# Side-chain replacements in a nanobody against a Rothia DUF3145 family protein

The nanobody (VHH) covered a largely helical surface of a DUF3145 family protein from Rothia, where acidic and nonpolar side chains lay close to the target's C-terminal tail. Nothing was tested at the bench: all structures and effects on binding were computational predictions.

Target sequence: MNTTSGIIFVHCVSAALKPHVQWTCESALEEKLNIRWKPQPTREGTWCANIPWKGPAGTSTKVSSALYKLQNLWFEVTEHGTASTDSSRLMHTPSLGLFHIHTDRAGNFVLTEEHIKRAYEVAGNNPERLYQQFSLALGEAWDAELEPLRAAHDLSSVTVIPHFR

Starting nanobody sequence: QVQLVETGGGLVQPGGSLRLSCTASGFTPSYYSDNWVRQAPGKGLEWLSRIRNDGSDPKYADSVKGRFTISRDNAKNTLYLQMNSLQPDDTAVYFCARVDRPSSPSLASSISWGQGTQVTVSS

Modelled complex:
């Protein structure tokens, strides 16, 4: 059994759903969690957290599938690859649903030959459609929805600015 | 790596306005957003606003929505924060910050900070 690790990024959740997120993650990971919730400043009354995990390969899919059933949840899950599995990232927004892509060791998104061939097939000779197909394959719509939540969470979570004196 | 320098802080009366600027130099990544953050005396960091590198899709914290406007001038490589209807509780050091899309689970290496500029609203 290949053991790996990653992070569950809960970008935005209502106060009412916080316990459900915790219980869902604890059930999927089969361990007790001490989640450190912080306010999400982009939406009053909502919260965010980063939850490190360890477990077998496929844990990211298990967690994401469980969290997907909750409503009004913005989240991402990362998983480091193993000898037999690639690294991956899953992204979820209520409006767009769940997106999955493989990544390299540094976390860069990786497009496959199949993604590229399909983009050409759908776009034909239309450059605008080709651009749109690559944007879709790279999950840019999900990234556009999640990026403000990530930025707000991360910047409000810093306790020391590196060159602040 | 990118270098960010804030200007435009100062002393202003309640109800007044200020415009902060943040000029960027050095390396520019392909995917980033620019942000304004503040730290009031004795308090933690408060995220205020973000805009994409192409000037689209501004976002605001509820505490400043309607009073603050973020914008950028890409020809000058400069980010702006227009602050109107300033009140004493807006007194803080204001920082600009550039955030890349994380390429790994950690975001620590994807944040570049400016030095900060003081805004004081005296009643």
């Amino acid at each position: 059994m290949n053991t790996t690790s990653g992070i569950i990024f809960v970008h935005c959740v209502s106060a009412a759903l916080k316990p459900h997120v915790q219980w869902t993650c604890e059930s999927a990971l089969e361990e007790k969690l001490n989640i450190r919730w912080k306010p999400q400043p982009t939406r009053e009354g909502t919260w965010c957290a980063n939850i490190p995990w360890k477990g077998p390969a496929g844990t990211s899919t298990k967690v994401s599938s469980a969290l997907y059933k909750l409503q009004n949840l913005w989240f991402e899950v990362t998983e480091h690859g193993t000898a037999s599995t690639d690294s991956s990232r899953l992204m979820h927004t209520p409006s767009l649903g769940l997106f999955h892509i493989h990544t390299d060791r540094a976390g860069n998104f990786v497009l496959t030959e199949e993604h590229i061939k399909r983009a050409y097939e759908v776009a034909g000779n239309n450059p605008e459609r080709l651009y749109q197909q690559f944007s879709l394959a790279l999950g840019e719509a999900w990234d556009a929805e999640l990026e403000p939540l990530r930025a707000a969470h991360d910047l409000s979570s810093v306790t020391v600015i590196p060159h602040f004196r | 790596q990118v270098q960010l320098v804030e200007t435009g802080g100062g002393l202003v009366q309640p109800g007044g306005s200020l415009r902060l600027s943040c000029t960027a130099s050095g390396f520019t990544p392909s995917y980033y957003s620019d942000n304004w953050v503040r730290q009031a005396p004795g308090k933690g960091l408060e995220w205020l606003s973000r805009i994409r590198n192409d000037g689209s899709d501004p976002k605001y914290a509820d505490s400043v929505k309607g009073r603050f406007t973020i914008s950028r001038d890409n020809a000058k490589n400069t980010l702006y924060l227009q602050m109107n209807s300033l009140q004493p509780d807006d007194t803080a050091v204001y920082f600009c910050a550039r955030v890349d899309r994380p390429s790994s689970p950690s975001l620590a290496s994807s944040i570049s900070w400016g030095q900060g500029t003081q805004v004081t609203v005296s009643s």

Residues were numbered sequentially along each chain, without an antibody numbering scheme. In the starting complex, target Leu155 was surrounded by binder Asn35, Val37, Trp47, Ala97, Val99, Ile111 and Trp113. Binder Leu45 and Phe95 lay against the tail, while binder Ser33 and Arg50 made polar contacts with target Glu147. Each candidate was built from, and compared with, the best design up to that point, termed the baseline.

## The middle of CDR3

In the variant combining Ser103Gly and Pro105Tyr, predicted recognition of the target was improved over the starting baseline. Binder Pro105 had rested on target His80, whereas Tyr105 lay against target Asp143 and formed a backbone hydrogen bond with target Arg89. Position 103 only grazed the target before and after. Binder Leu107 gained contact with target Phe9, Arg89 and Arg150, although binder Ala97 and Arg101 parted from target Leu155 and Phe109, respectively. The loop may have become better seated as a whole, but neither replacement could be credited alone. Both were carried forward.

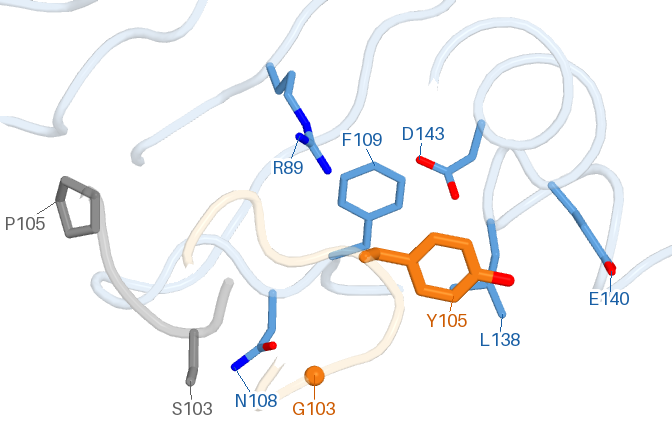
Ser103Gly and Pro105Tyr, with the old binder laid onto the new pose, showing old side chains in gray, new ones in orange and target residues, including Arg89, Asn108 and Asp143, in blue. In every panel, a dashed line is a polar contact in that particular model; the text follows the consensus of the predictions, so the two can differ.

Pro102Arg in the binder produced modelled binding about equivalent to that of the baseline. The proline had no stable target contact, and the arginine only brushed target Ala106, Gly107 and Asn108. The pose shifted, and binder Leu107 exchanged target Phe9, Arg89 and Arg150 for Asp154. The long, charged side chain apparently found no useful partner, and Pro102 was retained.

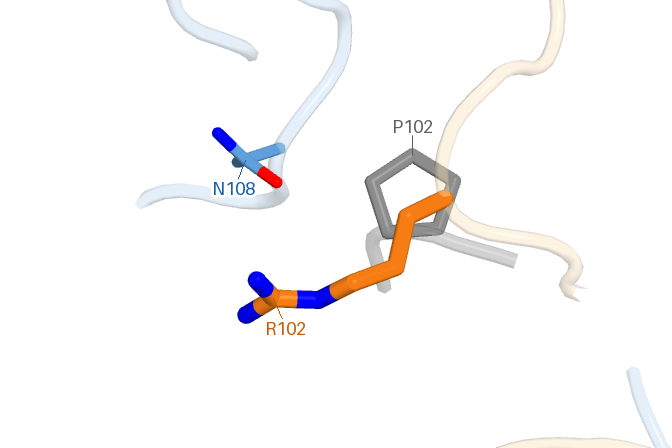
Pro102Arg near target Asn108, with the old binder superimposed on the new pose.

Tyr105Phe weakened predicted binding. The replacement removed only the hydroxyl from the residue that had engaged target Arg89 and Asp143. A polar group might have been useful beside this acidic surface, but the candidate could not be placed reliably on the target, so the cause remained uncertain. Tyr105 stayed in the baseline.

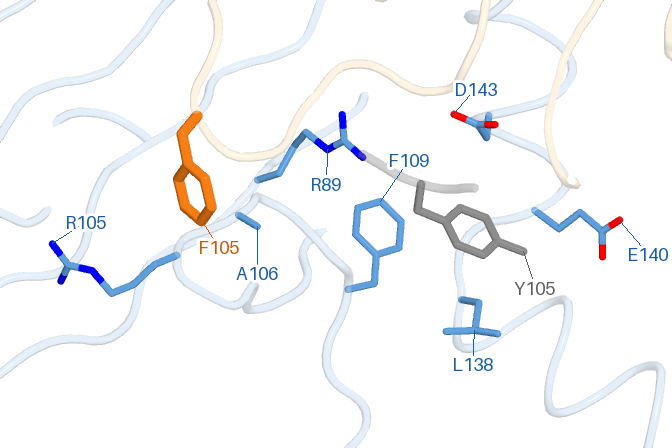
Tyr105Phe laid onto the earlier design's pose, among target residues including Arg89, Phe109, Glu140 and Asp143.

## Residues facing target Glu147 and Leu155

The computed affinity conferred by Ser33Glu trailed that of the baseline by a wide margin. In the baseline, this CDR1 serine made only marginal contact with target Glu147. No dependable pose emerged for the candidate, although a longer, negatively charged side chain could plausibly have crowded and repelled the target carboxylate. The serine was kept.

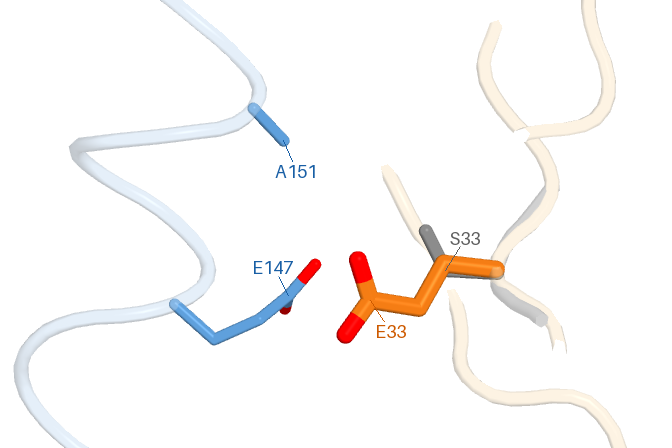
Ser33Glu laid onto the earlier design's pose, beside target Glu147 and Ala151.

In the Ile111Glu variant, modelled recognition of the target was poorer than in the baseline. Binder Ile111, late in CDR3, had formed part of the nonpolar enclosure around target Leu155. The variant's position on the target was again unresolved. By inference, a carboxylate was ill suited to covering a leucine, particularly one adjacent to the target's acidic Asp154, and the replacement was dropped.

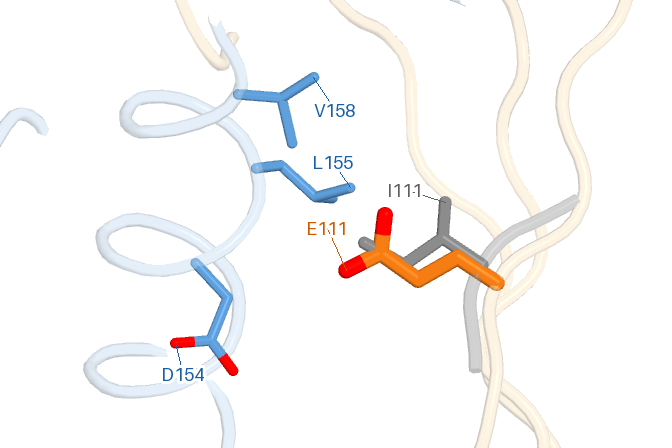
Ile111Glu superimposed on the earlier design's pose, with target Asp154, Leu155 and Val158.

## CDR2 and the surface around target Pro148

Lys59Val in the binder, when compared with the baseline, produced tighter predicted binding. The CDR2 lysine had lain against target Pro148, and the valine kept this contact while also meeting target Thr42. A compact, uncharged side chain probably suited the proline ring and threonine methyl group better than a flexible, charged one. Val59 entered the baseline.

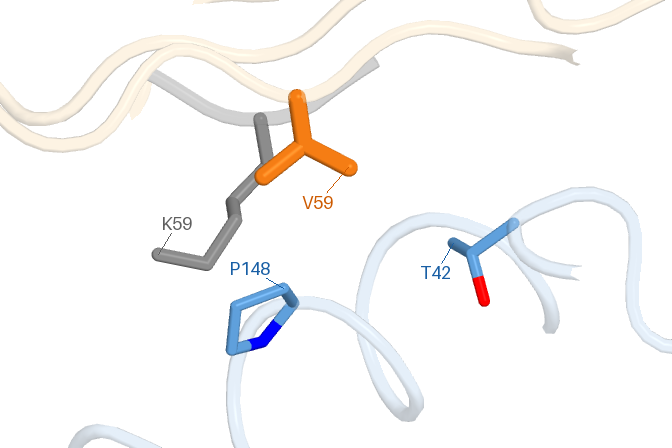
Lys59Val beside target Thr42 and Pro148.

Arg50Tyr greatly improved modelled binding. Although this CDR2 arginine had formed a salt bridge with target Glu147 in the starting complex, in the baseline it merely rested on target Pro148. The tyrosine spread across target Glu147, Pro148 and Ala151. Its broad, rigid ring likely covered this turn of helix, with its small nonpolar side chains, without the cost of partly burying a charge. Tyr50 was carried forward.

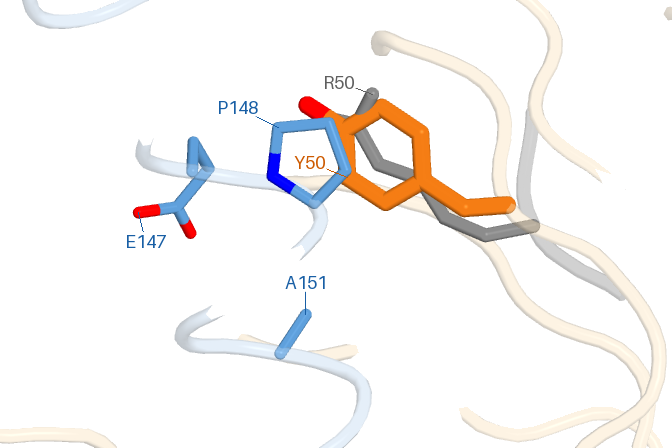
Arg50Tyr with target Glu147, Pro148 and Ala151.

## Polar contacts with target Asp154 and Asp143

The expected affinity conferred by Ser109His roughly equalled that of the baseline. The CDR3 serine had formed a hydrogen bond with target Asp154, whereas the histidine leaned against the same residue. One kind of contact seemed to substitute for the other, and Ser109 was retained.

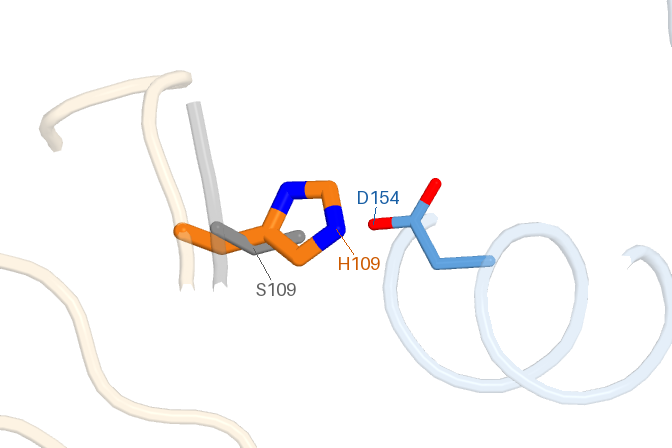
Ser109His next to target Asp154.

In the variant carrying Tyr31Val and Ser104Pro, predicted recognition of the target was comparable to that of the baseline. Binder Tyr31, in CDR1, had donated a hydrogen bond to target Asp143, while the valine made no lasting contact. In CDR3, position 104 traded a glancing contact with target Asn108 for one with Asp143. Neither position appeared critical, though opposing effects could have cancelled. Neither replacement was adopted.

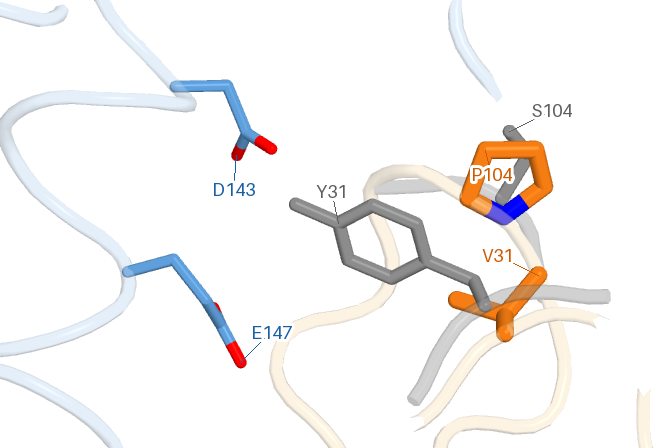
Tyr31Val and Ser104Pro with target Asp143 and Glu147.

Tyr31Leu alone produced computed binding essentially equivalent to that of the baseline. Like valine, leucine gave up the hydrogen bond to target Asp143 and found no persistent contact in its place. This suggested that the bond contributed little, as is common for polar contacts that compete with water. The baseline was unchanged.

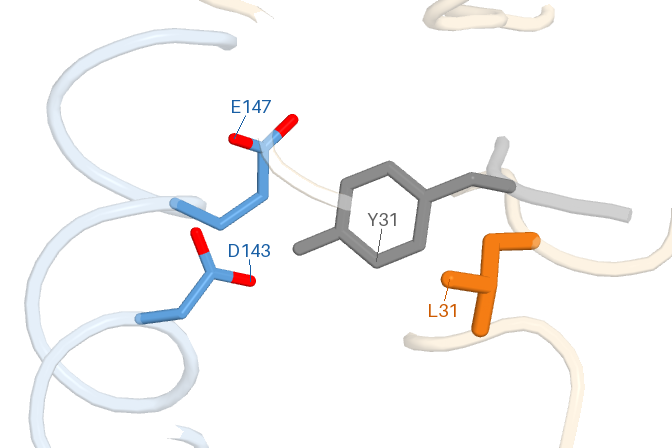
Tyr31Leu near target Asp143 and Glu147.

## The helical face around target Glu147

Tyr50Gln sharply weakened predicted binding. Where the tyrosine had covered target Glu147, Pro148 and Ala151, the glutamine reached only Pro148. Elsewhere, binder Val99 gained contact with target Ala151, and binder Tyr31 lost its hydrogen bond to target Asp143. Because that bond had appeared dispensable, the missing aromatic surface was the likelier cause, and a neutral residue at position 50 did not seem sufficient in itself. Tyr50 was kept.

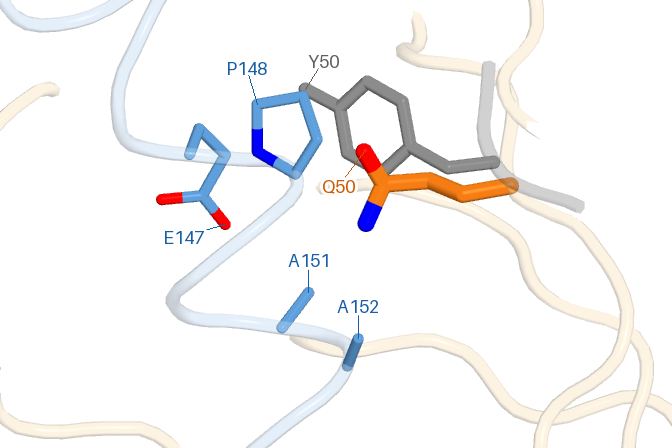
Tyr50Gln with target Glu147, Pro148, Ala151 and Ala152.

The modelled affinity conferred by Tyr50Arg together with Ser110Ile fell far behind that of the baseline. The restored arginine formed a salt bridge with target Glu147 and touched Pro148 but not Ala151, while CDR3 position 110 had no stable target contact with either side chain. The pose shifted: binder Tyr32 and Ser33 engaged target Glu147, and binder Asp62 formed a backbone hydrogen bond with target Pro41. Binder Tyr31, Val99 and Arg101 lost contacts with target Asp143, Leu155 and Glu147, respectively. The earlier single replacement at position 50 pointed to the reversion as the main cause, although Ser110Ile was not examined alone. Both were discarded.

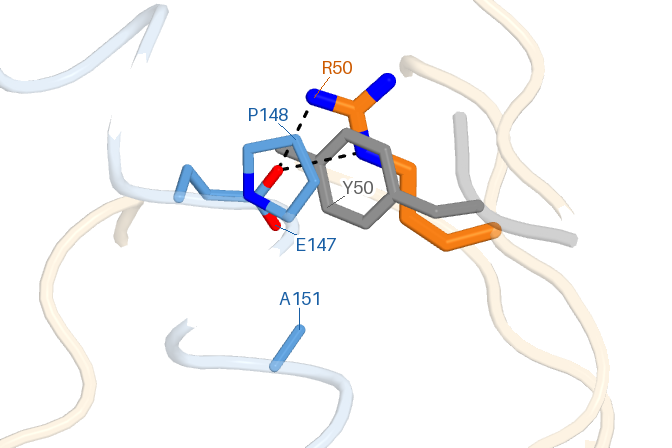
Tyr50Arg beside target Glu147, Pro148 and Ala151.

In the variant combining Tyr31Arg and Tyr105Phe, computed recognition of the target was about equal to that of the baseline. Binder Arg31 replaced the hydrogen bond to target Asp143 with salt bridges to Asp143 and Glu147, but also approached the like charge of target Arg150. Binder Phe105 preserved the backbone hydrogen bond to target Arg89 and the contacts with Phe109 and Asp143. It lost the hydrogen bond that Tyr105 made to target Glu140 in this baseline, and instead lay against Glu140 and Leu138.

Tyr105Phe alone had been unfavorable in an earlier baseline. Arg31 may have offset that cost, or the CDR2 replacements adopted since may have made the hydroxyl less important. The pair was not carried forward.

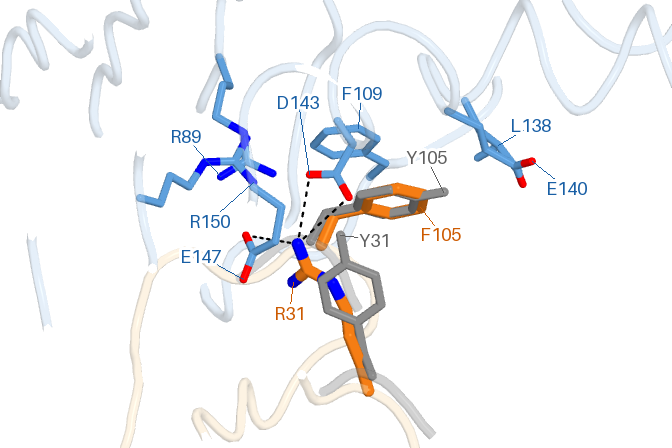
Tyr31Arg and Tyr105Phe among target residues including Arg89, Glu140, Asp143, Glu147 and Arg150.

Tyr31Asn had no appreciable effect on predicted binding. Although polar, the shorter asparagine did not maintain the hydrogen bond to target Asp143 or settle on another partner. The result agreed with the tolerance seen for leucine, and Tyr31 remained.

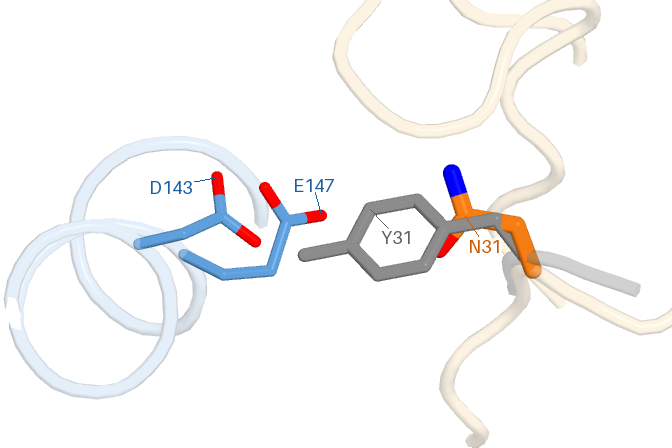
Tyr31Asn with target Asp143 and Glu147.

The expected affinity conferred by Tyr50Lys was far below that of the baseline. The lysine lay against target Glu147 and Ala151 and formed both a salt bridge with Glu147 and a hydrogen bond to its backbone, but it lost target Pro148. Binder Arg52, Asp62 and Pro102 gained contacts with target Glu147, Pro41 and Ala106, respectively, while binder Tyr31, Val37 and Phe95 lost theirs with target Asp143, Leu155 and Ile161. Charge pairing apparently could not compensate for the missing ring and the reduced framework packing. The replacement was rejected.

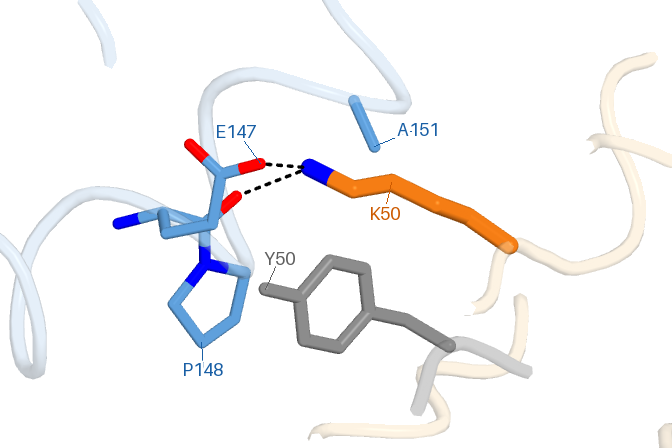
Tyr50Lys with target Glu147, Pro148 and Ala151.

## The interface as a whole

The best design carried Arg50Tyr, Lys59Val, Ser103Gly and Pro105Tyr, and was predicted to bind far better than the starting nanobody.

Final nanobody sequence: QVQLVETGGGLVQPGGSLRLSCTASGFTPSYYSDNWVRQAPGKGLEWLSYIRNDGSDPVYADSVKGRFTISRDNAKNTLYLQMNSLQPDDTAVYFCARVDRPGSYSLASSISWGQGTQVTVSS

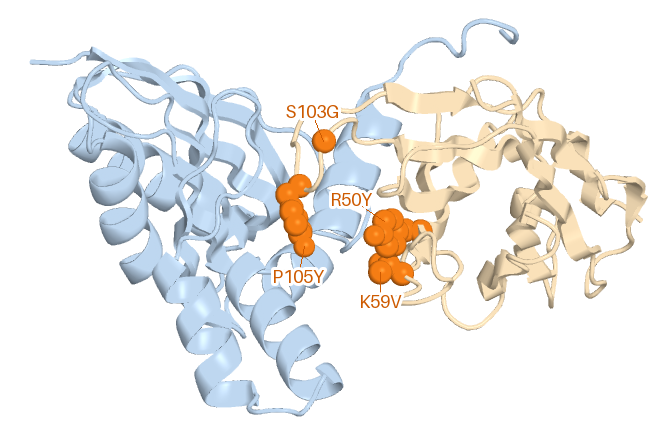
The final complex, with the target in pale blue, the binder in pale orange and side chains that differ from the start as orange spheres.

The final complex was modelled with confidence and rested on a largely nonpolar core. Binder Asn35, Val37, Ala97, Val99, Ile111 and Trp113 enclosed target Leu155, while binder Leu45, Val93, Phe95 and Trp113 covered the tail at target Val158, Ile161 and Phe164.

Around this core, the predictions most strongly favored an aromatic side chain, tyrosine, at binder position 50, spanning target Glu147, Pro148 and Ala151. They also favored a compact nonpolar residue at position 59, and Gly103 together with Tyr105, a combination in which binder Leu107 reached target Phe9, Arg89 and Arg150. Binder positions 31, 102 and 109 tolerated the replacements tried, without gain. The predictions argued against glutamate at positions 33 and 111, and less conclusively against removing the Tyr105 hydroxyl. They strongly disfavored glutamine, arginine or lysine at position 50, where covering the helix with a ring appeared to matter more than pairing with its charge.